The binder covers a patch of a putative quinol monooxygenase from Fundidesulfovibrio where helices lie beside beta strands, presenting a mix of hydrophobic, polar and charged side chains. All structures and binding effects described here are computed predictions, not experimental findings.

Target sequence: MPQVTVVATLVAKKGCDQELEKLLRGLVGHSRKDEGCVQYDLHRGIEEPRAYVFYEIWESMELLQKHSKTPHLEALQRDGAALIESRDIKVLEKIA

Starting minibinder, 64 residues: QSEKEIIEELKEKQKELIESGKIKSFYKNKDKEKDGYEAYRMMERGGITDPEEAAEFYLRIMNQ

The binder's third helix supplies much of the starting interface. Its F57 rests against target M61, L64, Q65 and S68, its R60 against target S68 and K69, its I61 against target L64 and S68, and its M62 against target I89. Every mutation below is in the binder, and each variant is compared with the parent sequence, meaning the best design so far.

Q: What is the call on I48V+N63L: keep, cut or indifferent?

A: Cut; predicted binding worsens sharply. In the parent, binder loop residue I48 leans on target Q65, while binder N63 grazes target Q77 and R87. The variant has no reliable placement on the target. Shortening one side chain or removing the other's amide could be responsible.

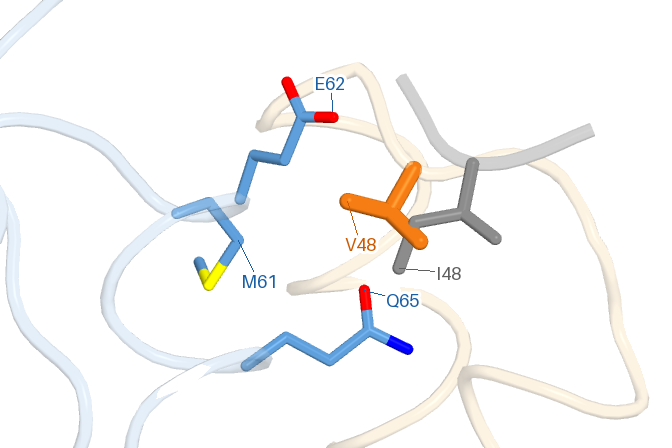
I48V beside target M61, E62 and Q65, with the old side chain gray, the new one orange and target residues blue. In every panel, a dashed line is a polar contact in that particular model; some don't hold up in repeat predictions, and the text doesn't count them.

Q: Does F57Y+R60H+M62Q give better affinity than the parent sequence has?

A: No, predicted affinity is far poorer. Three contact residues of the binder's third helix change together: F57 gains a hydroxyl, R60 loses reach and most of its charge, and M62 turns polar beside hydrophobic target I89. No dependable complex emerges, and their effects cannot be separated.

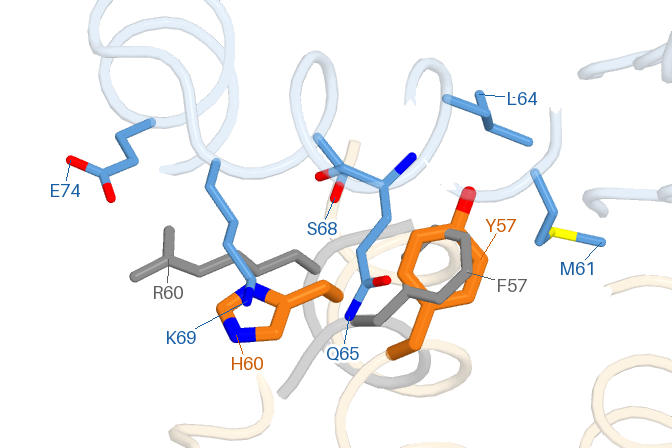
F57Y+R60H near target M61, L64, Q65, S68 and K69.

Q: Plainly, does S25Y+I48H+E53H help or harm binding?

A: It harms predicted binding badly. Binder S25 and E53 originally just brush target Q77 and Q65, respectively, and binder I48 sits against that same Q65. The new rings may fit poorly there, but the variant's position is too uncertain to tell.

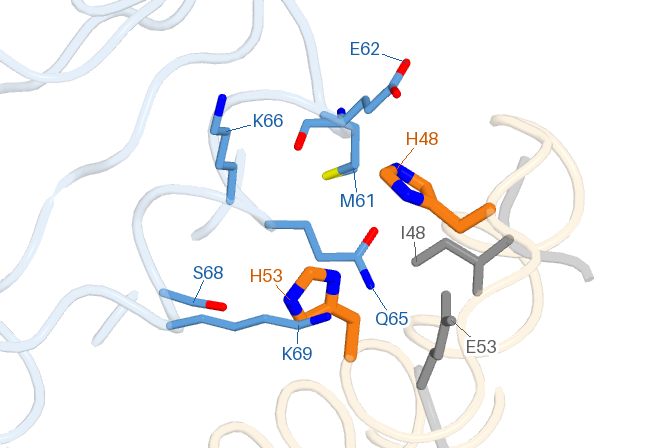
I48H+E53H laid onto the parent's pose, near target M61, E62, Q65 and K69.

Q: Is the G46Y+E56D+R60D variant worse at binding than the parent sequence?

A: Yes, it is predicted to be far worse, with no clear binding mode. In the parent, binder G46 skims target M1 and M61, and binder E56 skims target K69. Tyrosine may crowd the first site, while R60D replaces a long positive side chain lying along target S68 and K69 with a short negative one.

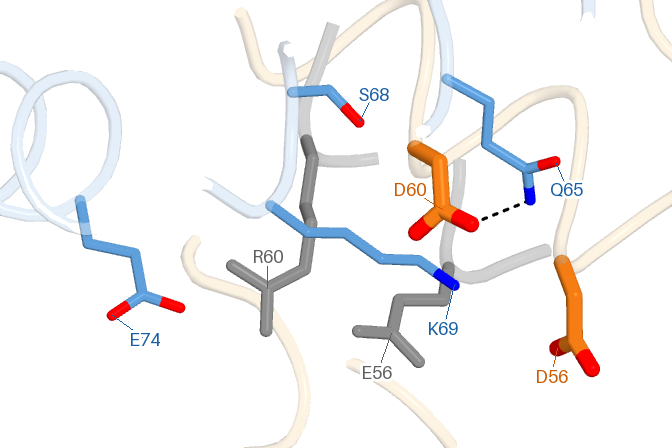
E56D+R60D with target Q65, S68, K69 and E74.

Q: Does F57M+R60F reduce the binder's affinity for the target?

A: Yes, it greatly reduces the computed affinity, and no trustworthy contacts remain to inspect. The binder gives up the ring that covers target M61 and L64 and gains one where arginine met polar S68 and K69. Hydrophobic side chains alone apparently do not satisfy this surface.

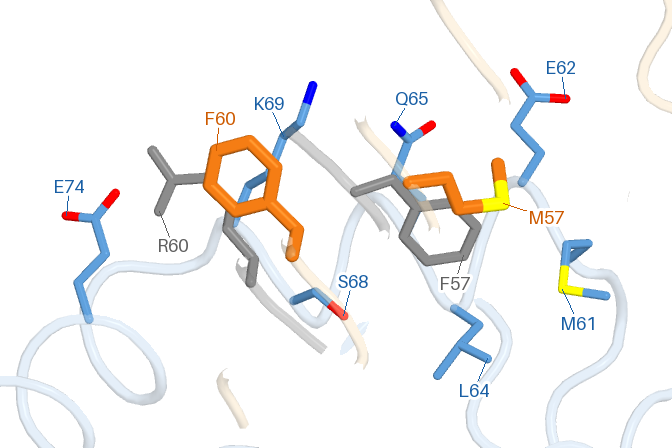
F57M+R60F facing target M61, L64, S68 and K69.

Q: Keep, cut or indifferent: how does K24L+E56M+R60H fare?

A: Cut; modelled binding falls steeply, leaving the complex unresolved. Binder K24 hydrogen-bonds to target Q77 through its backbone, which leucine could in principle also do. Losing the acid near target K69 or the arginine at binder position 60 may matter more, though neither is tested alone.

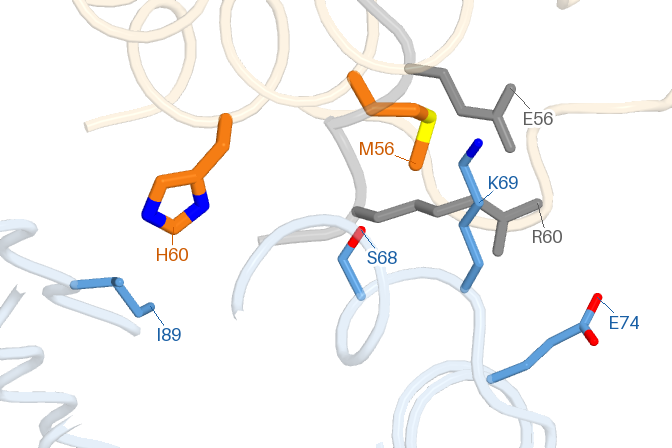
E56M+R60H superimposed on the parent's pose, beside target S68, K69 and E74.

Q: Does G46V+F57S improve on the affinity of the parent sequence?

A: No, expected affinity is much poorer, and the binder finds no convincing position. Serine is probably too small to cover the target helix from M61 to S68 as phenylalanine does. Valine also adds a branched side chain to the binder's second helix, close to target M1 and M61.

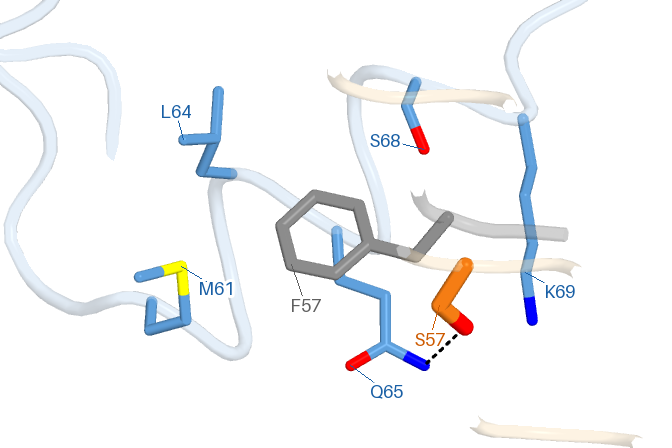
F57S opposite target M61, L64, Q65 and S68.

Q: Put simply, is K24R+F57V+Q64H a help or a harm to binding?

A: A large harm, the prediction says. K24R keeps its charge, but F57V removes the aromatic ring. Q64H alters the binder's last residue, which touches target L73 and makes a backbone hydrogen bond to target R87. With no credible arrangement for the variant, lost ring packing is only a plausible cause.

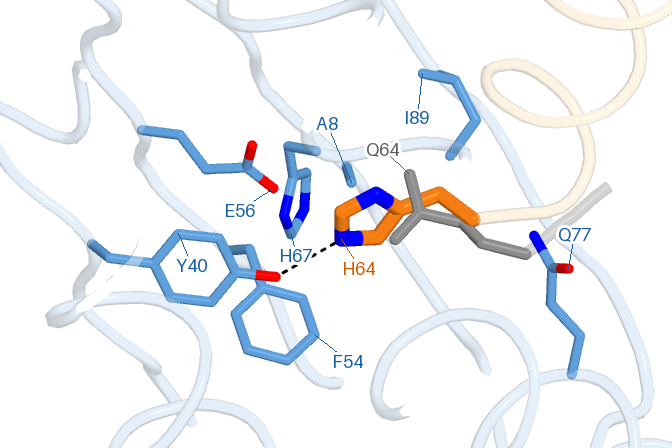
Q64H among target Y40, F54, H67, Q77 and I89.

Q: Does the I48L+E53A+Q64R variant bind worse than the parent sequence?

A: Yes, far worse in the prediction. I48L and E53A reshape the binder beside target Q65, and Q64R puts a positive charge where glutamine met hydrophobic target L73. That charge may be costly to bury, although the variant cannot be placed well enough to check.

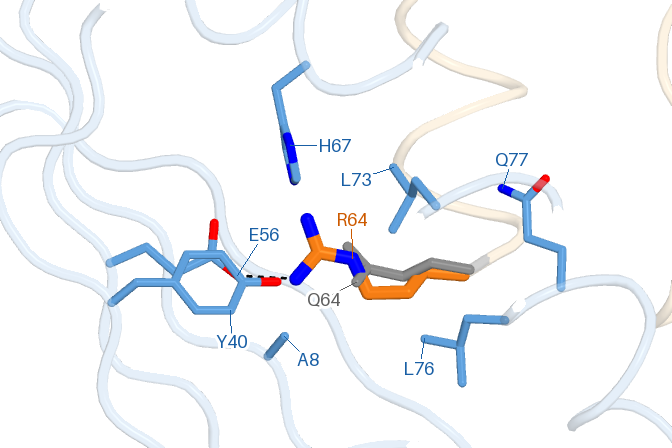
Q64R among target Y40, E56, L73, L76 and Q77.

Q: Does S2T+M62F lower the binder's affinity?

A: Yes, it lowers predicted affinity. Binder position 2 has no lasting target contact either way. The new F62 keeps target I89 and adds V91, and binder F26 and Y27 reach target R78 and R87, respectively. Binder Q64 trades packing against target L73 for a hydrogen bond to Q77. These contacts, mostly gains, do not explain the decline.

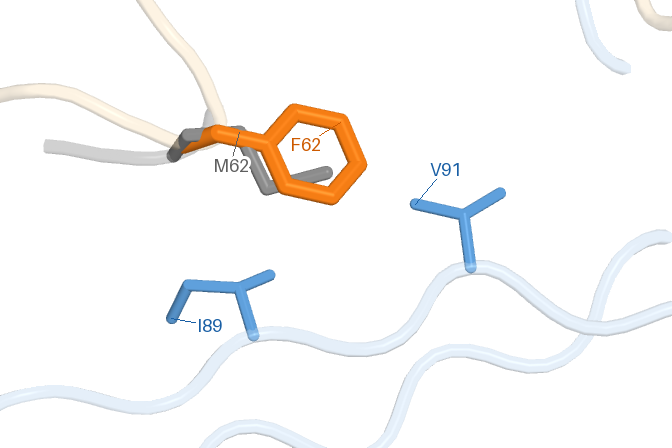
M62F beside target I89 and V91.

Q: What is the verdict on R45A+Q64F: keep, cut or indifferent?

A: Keep; predicted binding improves, and this variant becomes the parent sequence. R45A gives up a salt bridge to target E93, leaving only a light touch on target M1 and M61. Binder F64 retains the backbone hydrogen bond to target R87 and the contact with L73, and also reaches target L27, F54 and I89. Burying a ring among these hydrophobic residues probably drives the gain, but neither mutation is tested alone.

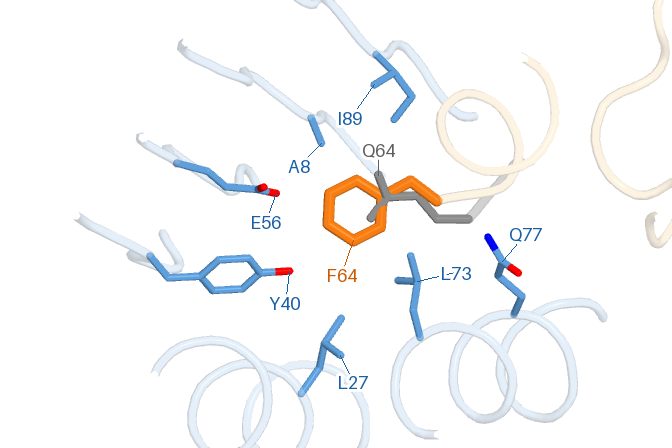
Q64F among target L27, Y40, L73, Q77 and I89.

Q: Does F57Y+M62W give better affinity than this new parent sequence?

A: No, computed affinity is far poorer, with no well-defined complex. Both binder side chains grow at sites already in contact, one against the target helix around L64 and the other against target strand residue I89. Crowding is a reasonable guess.

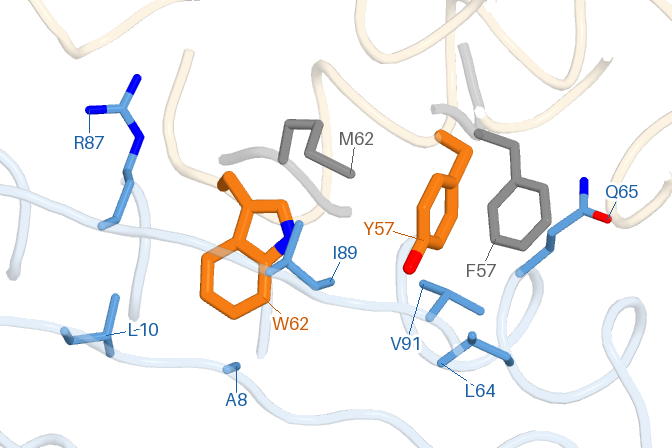
F57Y+M62W with target L64, Q65, I89 and V91.

Q: In plain terms, does F57Y+I61V+F64L help or harm?

A: It severely harms modelled binding, and the binder's placement becomes unreliable. Besides the added hydroxyl at binder position 57, I61V trims a contact with target L64 and S68, and F64L removes the ring that reaches target L27 and F54. The smaller side chains may leave gaps.

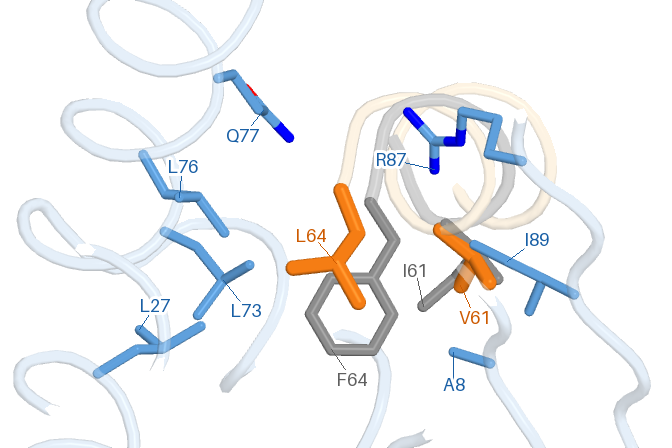
I61V+F64L with target L27, L73, L76, R87 and I89.

Q: Is F26L+R60K a weaker binder than the parent sequence?

A: Yes, it is predicted to be weaker. F26L keeps target A81 but exchanges Q77 for R87. Binder K60 preserves this parent's salt bridge to target E74, backbone hydrogen bond to Q77 and contact with S68, yet loses K69. Arginine's reach may therefore matter beyond its charge, though the missing ring at binder position 26 could also be the cause.

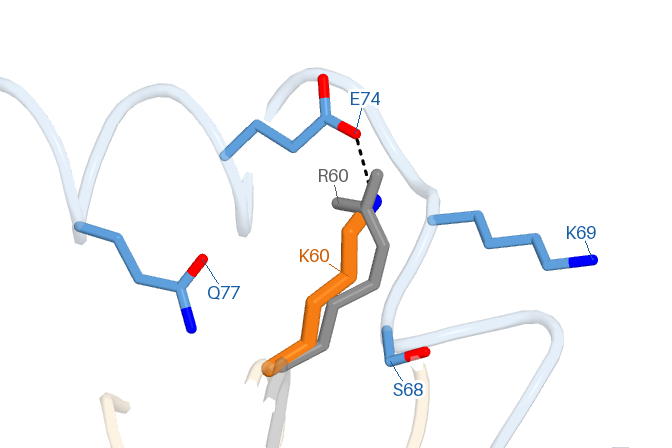
R60K beside target S68, K69, E74 and Q77.

Q: Does E12K+I23V+G46S reduce affinity for the target?

A: No, it raises predicted affinity, and all three mutations pass into the parent sequence. Binder positions 12 and 23 make no consistent target contact before or after. Binder S46 settles against target M61, which glycine only grazed, and binder Y27 and F64 gain packing against target R87. Serine may fill a small gap, but the other mutations could contribute through the binder's fold.

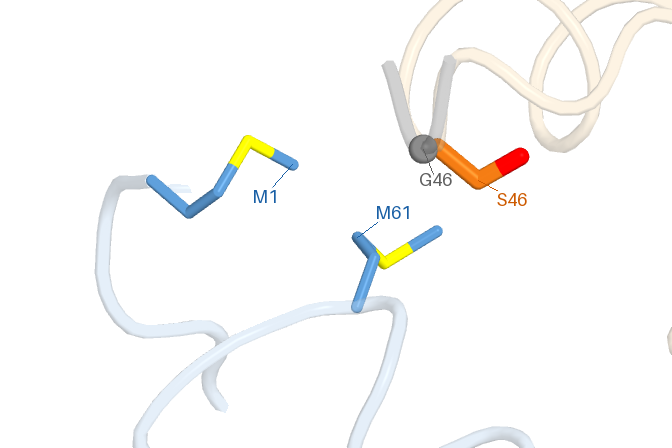
G46S next to target M1 and M61.

Q: Is S46N+R60M+N63A one to keep, one to cut, or indifferent?

A: Cut; expected binding drops heavily, with no settled arrangement. In the parent, binder S46 touches target M61, binder R60 lies along target S68 and K69, and binder N63 rests on target Q77, making a backbone hydrogen bond to it. Enlarging the first, neutralizing the second or shortening the third could each disturb the fit.

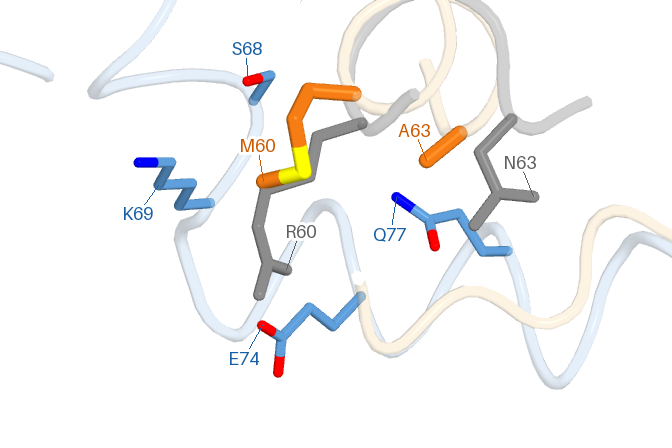
R60M+N63A near target S68, K69, E74 and Q77.

Q: Does F26V+F57Y offer higher affinity than the parent sequence?

A: No, predicted affinity is much lower. Binder V26 loses the packing against target Q77 and R78 and scarcely reaches R87. Binder Y57 gains a hydrogen bond to the backbone of target M61 but loses S68. Elsewhere, binder A45, I48 and R60 gain contacts with target M61, Q65 and E74, respectively, while binder M42 leaves target V91, R60 leaves target K69, and N63 loses its hydrogen bond to target Q77. The interface seems to shift, at a cost the new contacts do not repay.

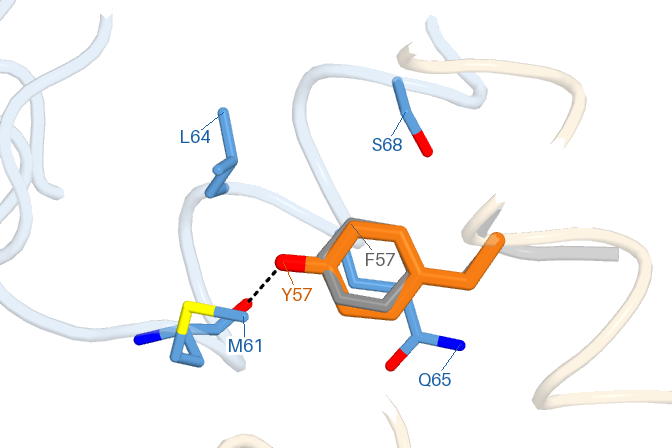
F57Y against target M61, L64, Q65 and S68.

The best design overall carries E12K+I23V+R45A+G46S+Q64F. It is predicted to bind far better than the starting design, with a confidently modelled interface.

Final sequence: QSEKEIIEELKKKQKELIESGKVKSFYKNKDKEKDGYEAYRMMEASGITDPEEAAEFYLRIMNF

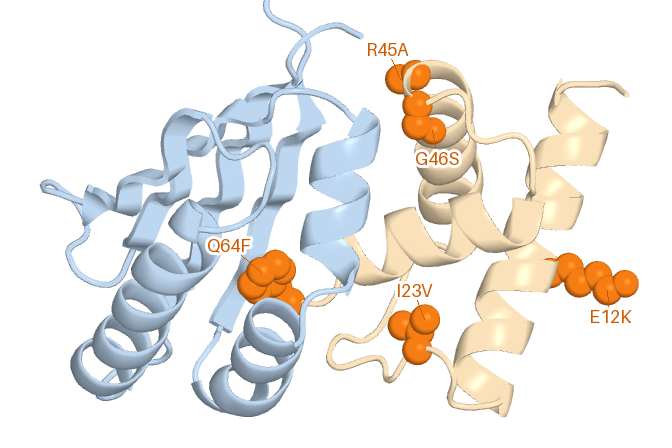
The whole final complex, with the target pale blue, the binder pale orange and side chains that differ from the start as orange spheres.

For this target, the predictions favor a binder helix carrying phenylalanine at 57 and isoleucine at 61 against the target helix around L64 and S68, arginine at 60 along target S68 and K69, and flexible methionine at 62 on target I89. They also favor an aromatic last residue. Binder F64 ends up against target L10, L76, Q77, R87 and I89, although its exact neighbors vary between modelled complexes.

Around that core, the favored binder has small side chains at 45 and 46 near target M61, and its M42 spans target M61 and V91. Its aromatic F26 and Y27 cover target Q77, R78 and R87. Polar contacts come from binder E53, which hydrogen-bonds to target Q65, and from the backbone of binder R60 and N63, which bonds to target Q77.

The predictions argue against replacing binder F57 or R60, even with close relatives, against bulkier or polar residues at 62, and against histidine, arginine or leucine at 64. Every variant that alters binder I48 or N63 also fares poorly. Because all these mutations come in combinations, each preference remains an inference about the individual position.